Our target is the UBX domain of human FAS-associated factor 2: DDPESVKIIFKLPNDSRVERRFHFSQSLTVIHDFLFSLKESPEKFQIEANFPRRVLPCIPSEEWPNPPTLQEAGLSHTEVLFV

Our starting design is a three-helix minibinder of 94 residues: MEEFKREFKKIKKLVEKEEKVVNKYKALGPKGKFSEELRELYNRLDVLNEAANAIFLELLDNYHTPEAKALKAENLVFFKKVKKMLRMIESWLQ

Modelled complex:
């Protein structure tokens, strides 16, 4: 319904999946924070997108002191992310 | 906002009580022992974790003030602690 929303399907390491809607304007940090809140997620993880395959900068780092928004990271309206 | 803070504080206090129980079992060498008690402990921690998660998701979606950001950060520290305890209990039940 909402053109500003992104449906993200997360593939977790144990082959389970979870889905959640986000907004394109949100920082990628919300993705990290959501996954970190899940009982099923590992304590340390990377978040990868396909097309192209790349690690998303979801936490501040030397290369990315301010993580981008979902829009700036080029995510589609429906996106599968690998944890 | 004050309601979320109060509820999370109550949940943290309850988890602190359960953490003392976890530490008691850890000191006893619990692997292969106390399975019914450990399953009950796991379930109590799991319920508390789910209650905190509900607060966190509401904050994540709907609240963007510095106060809300601070409470979210507290929740993330809490989740790290609780997940560590749940995994520890799981390892004892194997």
């Amino acid at each position: 319904d909402d053109p500003e929303s992104v449906k993200i399907i997360f593939k977790l390491p144990n082959d389970s999946r979870v889905e959640r809607r986000f907004h394109f304007s949100q920082s990628l940090t919300v993705i990290h924070d959501f996954l970190f809140s899940l009982k099923e997620s590992p304590e340390k993880f990377q978040i990868e997108a396909n097309f192209p395959r790349r690690v998303l900068p979801c936490i501040p780092s030397e290369e990315w002191p301010n993580p981008p928004t979902l829009q700036e990271a080029g995510l589609s309206h429906t996106e599968v992310l690998f944890v | 906002m004050e309601e979320f803070k109060r509820e999370f504080k109550k949940i943290k206090k309850l988890v602190e009580k359960e953490e003392k129980v976890v530490n008691k079992y850890k000191a006893l060498g619990p692997k292969g022992k106390f399975s019914e008690e450990l399953r009950e402990l796991y379930n109590r921690l799991d319920v508390l974790n789910e209650a905190a998660n509900a607060i966190f998701l509401e904050l994540l979606d709907n609240y963007h003030t510095p106060e809300a950001k601070a409470l979210k950060a507290e929740n993330l520290v809490f989740f790290k602690k609780v997940k560590k305890m749940l995994r520890m209990i799981e390892s004892w039940l194997q």

The site centres on a target helix carrying Val30, Asp33, Phe34, Phe36 and Ser37, followed by a loop running from Leu38 to Glu43. Nearby on the target lie Arg20, on a strand, and Gln26, in another loop. The starting binder has no reliably predicted position on the domain.

Every structure we discuss, and every gain, loss or tie, is a computational estimate rather than a measurement. Each round makes substitutions in the best design so far, the incumbent.

## Round 1: positions 39, 49 and 83

With Arg39Gln, Asn49Arg and Lys83Arg included, the binder is predicted to outbind the starting design. A definite pose appears. Arg83, on binder helix 3, hydrogen-bonds to the target backbone at Phe36, Leu38 and Ser41, a job that suits arginine's broad, donor-rich tip. On helix 2, Arg49 rests against target Lys39 despite their like charges, while binder Gln39 makes no lasting contact. We cannot yet divide the credit, and all three go forward.

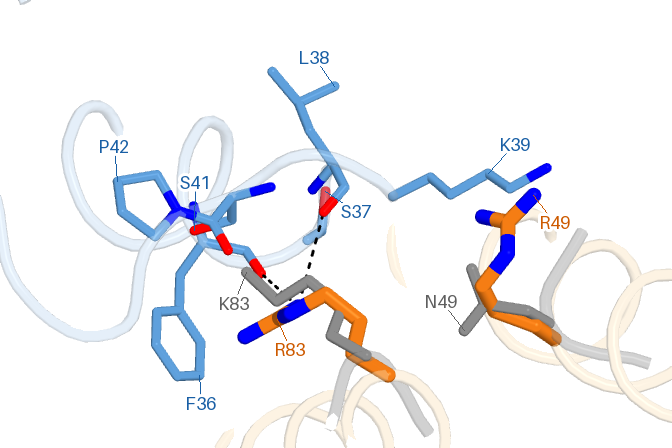
Lys83Arg and Asn49Arg are shown by the target's Phe36 to Pro42, with old side chains gray, new ones orange and target residues blue. Here and below, any dashes link polar atoms that lie close in one sampled model; a bond that most other predictions lack is treated as absent in the text.

## Round 2: position 76

The substitution is Leu76Lys, and the predicted hold is neither tighter nor looser. Either side chain reaches from helix 3 to lie against target Asp33 and Phe36, and lysine adds a salt bridge to the aspartate. That bridge may merely repay the cost of shedding water, or offset packing lost elsewhere. The incumbent stays.

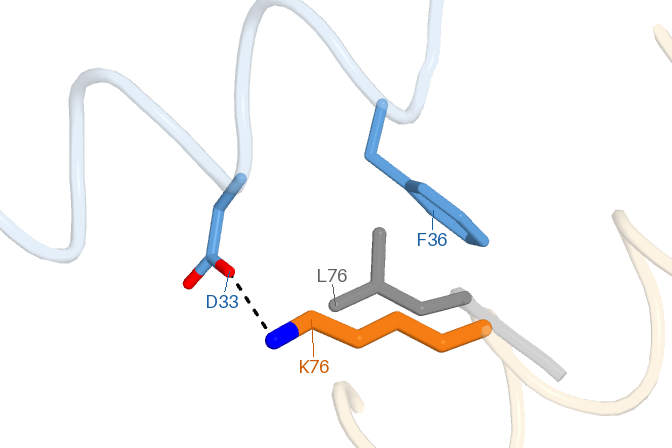
Leu76Lys is shown beside target Asp33 and Phe36.

## Round 3: positions 29, 49 and 83

If we make Gly29Leu, Arg49Asn and Arg83Lys, predicted binding is about unchanged. Yet with both arginines reverted, and leucine at a loop position that had no steady contact, the binder can no longer be placed with confidence. The contacts do not explain this tie, and we keep the incumbent.

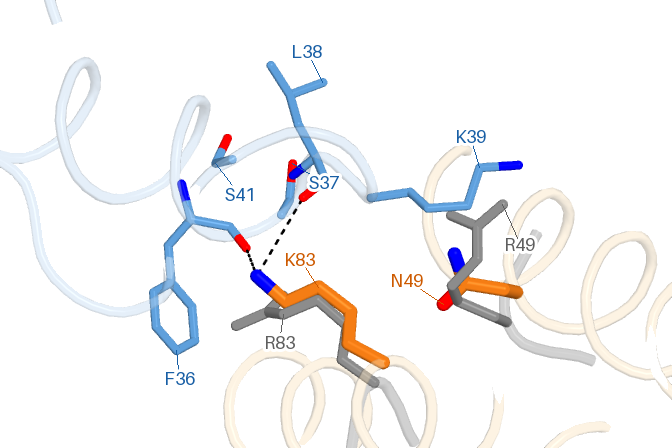
Arg83Lys and Arg49Asn appear with target Phe36 to Lys39 and Ser41.

## Round 4: position 83

In silico, affinity with Arg83Lys alone declines slightly from the incumbent's. The pose again becomes uncertain. Lysine preserves the charge, so arginine's advantage plausibly lies in spreading hydrogen bonds along the target backbone. Arg83 stays.

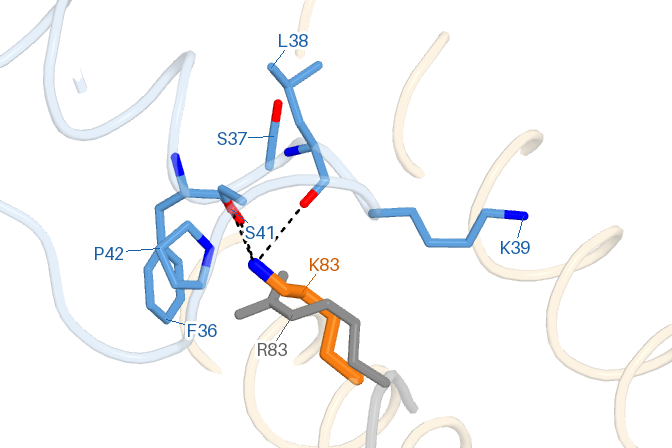
Arg83Lys is drawn against the target stretch from Phe36 to Pro42.

## Round 5: positions 53, 76 and 87

With Asn53Gln, Leu76Lys and Arg87Lys together, the binder is expected to outbind the incumbent. On helix 2, the longer Gln53 keeps the hydrogen bond to target Ser37 and adds packing there. Binder Lys76 again pairs with target Asp33, while Lys87, on helix 3, gives up a hydrogen bond to the backbone of target Ser41. Binder Arg49 also gains a bond to the backbone of target Ser37. Since Leu76Lys alone was neutral, glutamine is a plausible contributor. All three are carried forward.

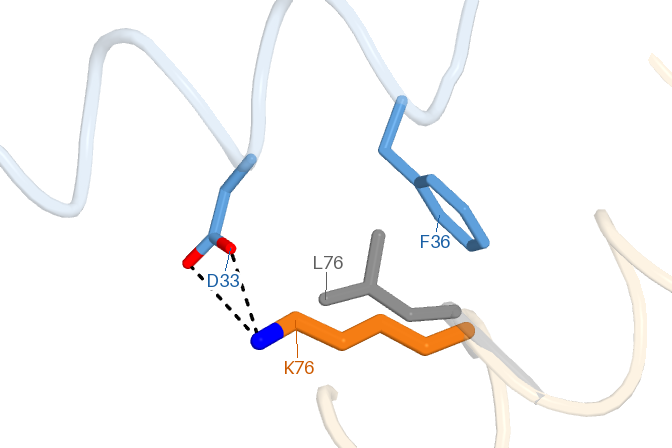
Leu76Lys, one of this round's substitutions, appears with target Asp33 and Phe36.

## Round 6: positions 80, 83 and 86

Now take Lys80Asn, Arg83Phe and Leu86Ile: the computed hold is far looser. In the incumbent, these helix 3 residues supply, respectively, a salt bridge to target Glu43, hydrogen bonds to the target backbone and packing against target Lys39. The variant has no dependable pose. Phenylalanine's inability to replace those hydrogen bonds makes it a suspect, though this round cannot single it out. We discard the set.

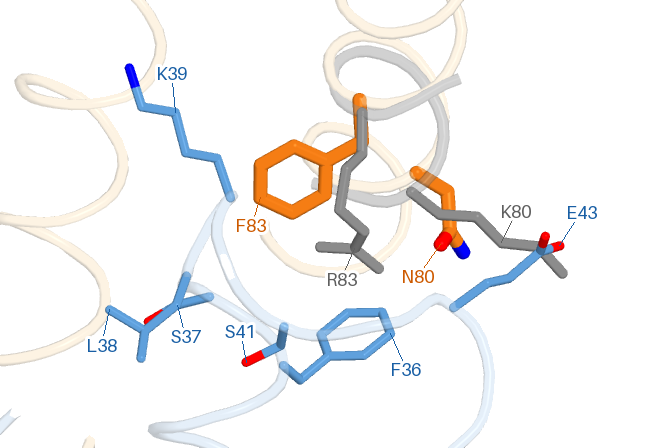
Arg83Phe and Lys80Asn are shown near target Phe36, Lys39, Ser41 and Glu43.

## Round 7: positions 46, 49 and 76

If we introduce Asp46Tyr, Arg49Glu and Lys76Ile, binding is predicted to be severely compromised. The binder's Asp46, on helix 2, had formed a salt bridge with target Lys39, its Arg49 had bonded to the backbone of target Ser37, and its Lys76 had paired with target Asp33. No clear pose survives. Disrupting so much polar pairing at once may be the cause, and none of these is kept.

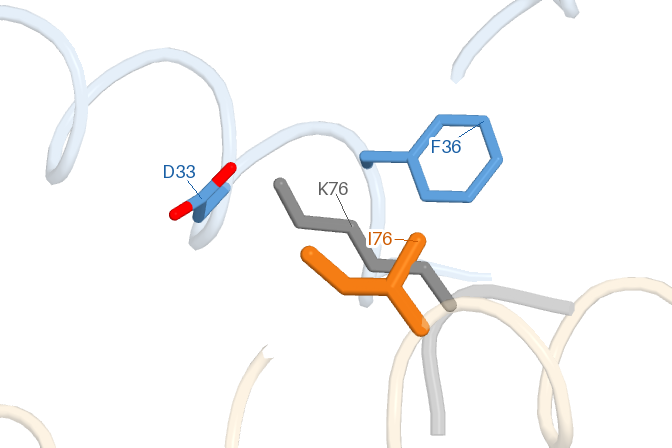
Lys76Ile is drawn next to target Asp33 and Phe36.

## Round 8: position 87

With Lys87Arg, computed affinity improves over the incumbent. Lysine only grazed target Ser41, whereas the restored arginine hydrogen-bonds to the backbone of target Lys39, probably helped by its longer reach. Binder Arg49 and Leu57 also gain packing against target Leu38 and Phe34, respectively. This is our new incumbent. Notice that it differs from the neutral variant of round 2 only by Asn53Gln, which supports a benefit from that glutamine.

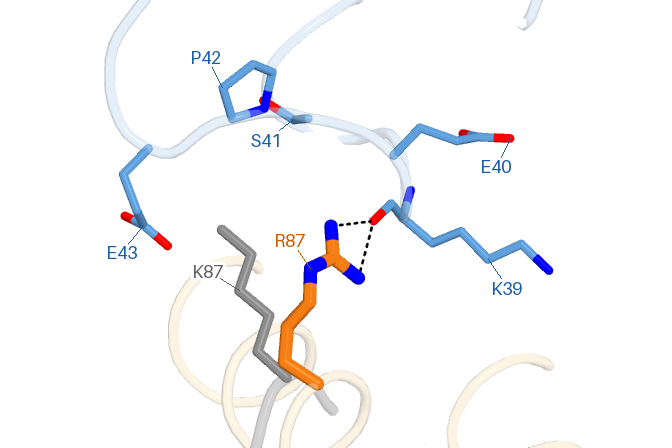
Lys87Arg appears alongside the target loop from Lys39 to Glu43.

## Round 9: positions 70, 72 and 80

Carrying Ala70Glu, Lys72Met and Lys80Ser, the binder is predicted to track the incumbent closely. All three sit on helix 3. Glu70 stays clear of the target, Met72 just brushes target Asp33, and Ser80 replaces lysine's packing against target Glu43 with a hydrogen bond. Meanwhile binder Arg87 loses its backbone bond, so gains and losses may cancel. The incumbent stands.

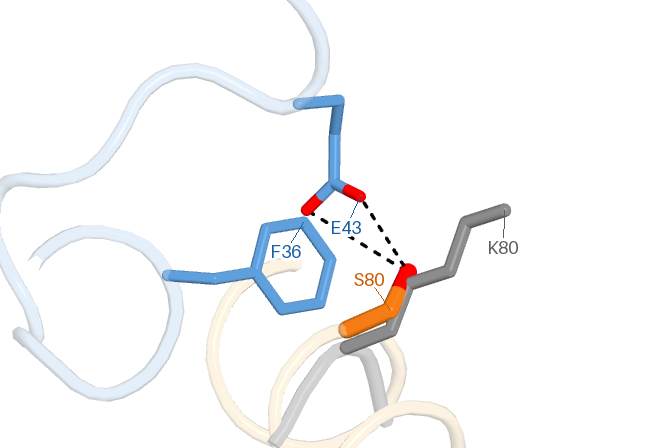
Lys80Ser is shown with target Phe36 and Glu43.

## Round 10: position 83

Here the substitution is Arg83Phe by itself, and the modelled hold is far looser. The ring does settle against target Ser37, Leu38 and Lys39. But it cannot reproduce arginine's hydrogen bond to the backbone of target Phe36 or its salt bridge to target Glu43, and binder Arg49 loses its own backbone bond. Packing seems a poor replacement for polar bonding here, and this substitution could account for much of the decline in round 6. We retain arginine.

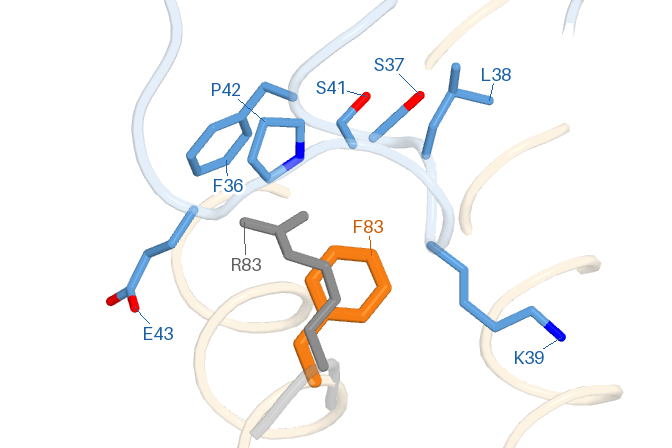
Arg83Phe is drawn among target residues including Phe36, Ser37, Lys39 and Glu43.

## Round 11: position 87

If we make Arg87Gln, binding is expected to suffer. Glutamine can donate hydrogen bonds, but it is shorter and uncharged, and it finds no stable partner on the target. The backbone bond to target Lys39 disappears, along with the packing gained in round 8. With lysine also inferior, the position appears to need arginine's combination of length and hydrogen bonding. Arg87 remains.

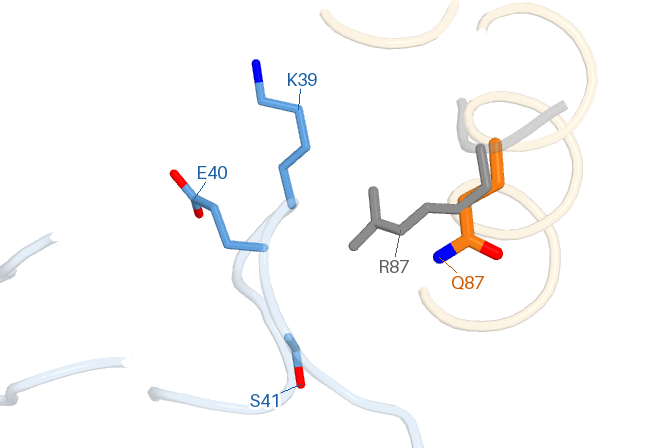
Arg87Gln appears beside target Lys39, Glu40 and Ser41.

## Round 12: position 57

In silico, the Leu57Ser variant's affinity falls far below the incumbent's. Leucine, on helix 2, lies against target Arg20 and Phe34. Serine trades that packing for hydrogen bonding to the same arginine. The likely lesson is that this patch rewards nonpolar bulk, which a small hydroxyl-bearing side chain cannot supply. We keep leucine.

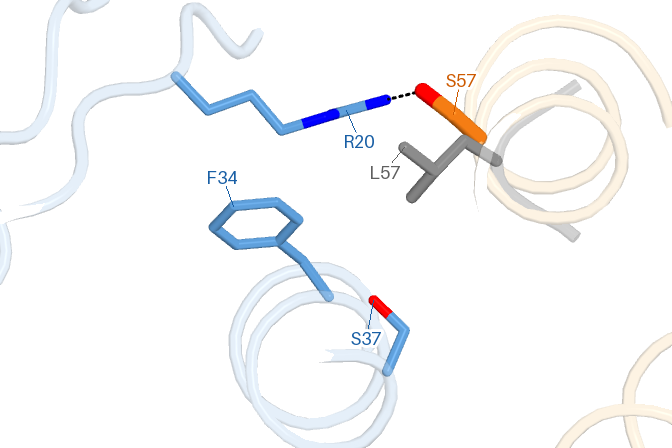
Leu57Ser is shown with target Arg20, Phe34 and Ser37.

## Round 13: positions 49, 51 and 53

With Arg49Tyr, Ala51Lys and Gln53His on helix 2, the binder is predicted to underperform the incumbent. Locally, little looks amiss. Tyr49 bonds to the backbone of target Ser37 and Leu38, His53 preserves glutamine's contacts with target Ser37, and Lys51 does not engage the target. Farther away, binder Leu60, Asp61 and Arg83 each lose an interaction, while binder Glu50 and Leu86 pick up target Lys39. These contacts identify no clear cause, and the set is dropped.

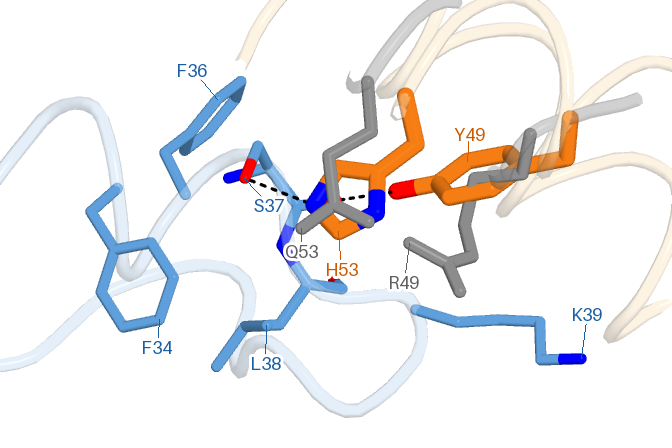
Arg49Tyr and Gln53His are drawn by target Phe34 and Phe36 to Lys39.

## Round 14: positions 53, 56 and 76

Next come Gln53Thr, Phe56Asn and Lys76Arg, and the predicted hold is much looser. The original binder residues cover the target helix: Gln53 at Ser37, Phe56 across Asp33 and Ser37, and Lys76 at Asp33 and Phe36. Afterwards the binder's placement is uncertain. Arginine preserves the charge at 76, so shrinking the other two side chains is a tempting explanation, but neither is tested alone. The incumbent holds.

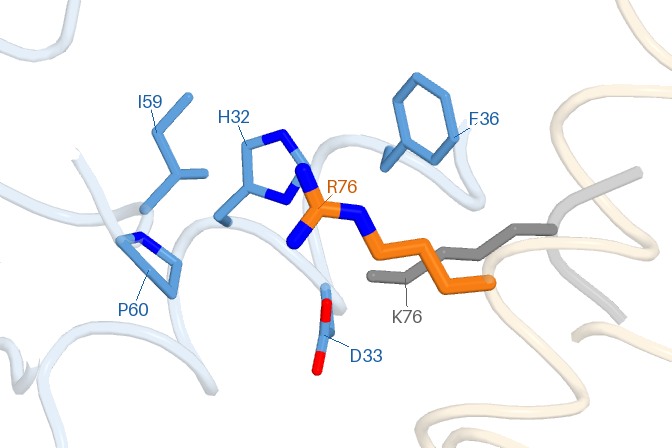
Lys76Arg appears with target His32, Asp33, Phe36, Ile59 and Pro60.

## Round 15: positions 70, 72, 75 and 80

If we combine Ala70Glu, Lys72Met, Asn75Met and Lys80Ser, predicted binding improves. Binder Ser80 hydrogen-bonds to target Glu43 and nestles against target Phe36, while binder Glu70 and Met72 make little or no contact. Binder Asp46 and Leu86 gain packing on target Lys39, though some helix 2 contacts lapse.

Compare this with the tie in round 9. The only difference is Asn75Met, so it tips the balance in this background. Yet neither residue at 75 steadily touches the target. Methionine favors helices more than asparagine does and may steady helix 3, but that is an inference. All four go forward.

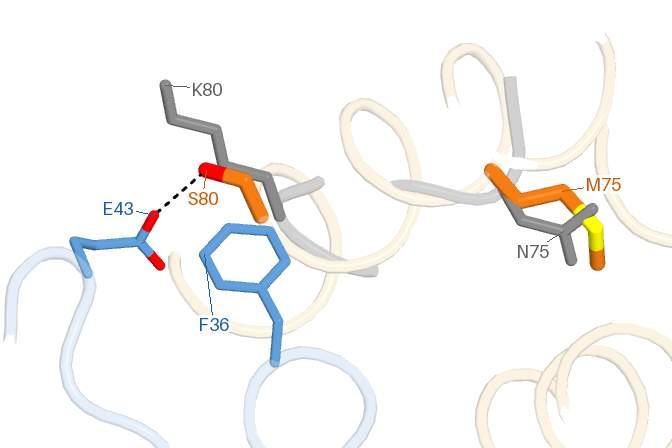
Lys80Ser and Asn75Met are shown with target Phe36 and Glu43.

## Round 16: positions 4, 31, 49 and 88

With Phe4Met, Lys31His, Arg49Tyr and Met88Glu, computed affinity is on par with the incumbent's. Of these, only position 49 engages the target. Like arginine, tyrosine lies along target Leu38 and Lys39 and bonds to the backbone of target Ser37, and it also bonds to that of Leu38. Tyrosine thus seems tolerated, hinting that the loss in round 13 involved its companions. The incumbent is unchanged.

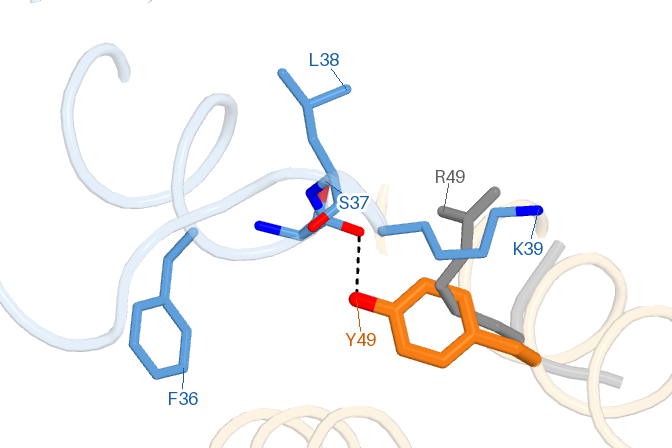
Arg49Tyr is drawn against target Phe36, Ser37, Leu38 and Lys39.

## What this target wants

The best design overall comes from round 15, with a confidently modelled interface and far better predicted binding than the start. It carries Arg39Gln, Asn49Arg, Asn53Gln, Ala70Glu, Lys72Met, Asn75Met, Leu76Lys, Lys80Ser and Lys83Arg.

Here is its sequence: MEEFKREFKKIKKLVEKEEKVVNKYKALGPKGKFSEELQELYNRLDVLREAAQAIFLELLDNYHTPEAKELMAEMKVFFSKVRKMLRMIESWLQ

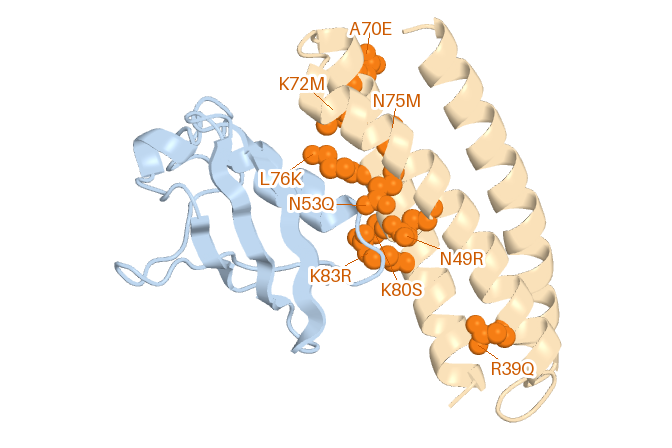
The final complex shows the target in pale blue and the binder in pale orange, with side chains that differ from the start as orange spheres.

The predictions favor a binder that offers hydrogen bonds to the target backbone from Phe36 to Ser41, where helix gives way to loop. Arginine is preferred at binder positions 83 and 87, with Arg83 also pairing with target Glu43. Position 49 suits a long hydrogen-bond donor that can also pack, either arginine or apparently tyrosine. Around target Lys39, the binder places Tyr42, Leu86 and the complementary charge of Asp46.

Along the target helix and neighboring strand, the predictions favor glutamine at binder position 53 and nonpolar bulk at 57. Binder Phe56, Leu60 and Phe79 extend the packing, and Asp61 pairs with target Arg20, though none is tested alone. Binder Lys76 and Ser80 meet the target's acidic side chains without showing a benefit of their own, whereas Met75 appears to help from outside the interface.

The predictions argue against phenylalanine at 83 and, more mildly, lysine there, against lysine or glutamine at 87, and against serine at 57. They favor polar donors where the target exposes its backbone and hydrophobic cover near its Arg20 and Phe34, and they penalize exchanging one kind of contact for the other.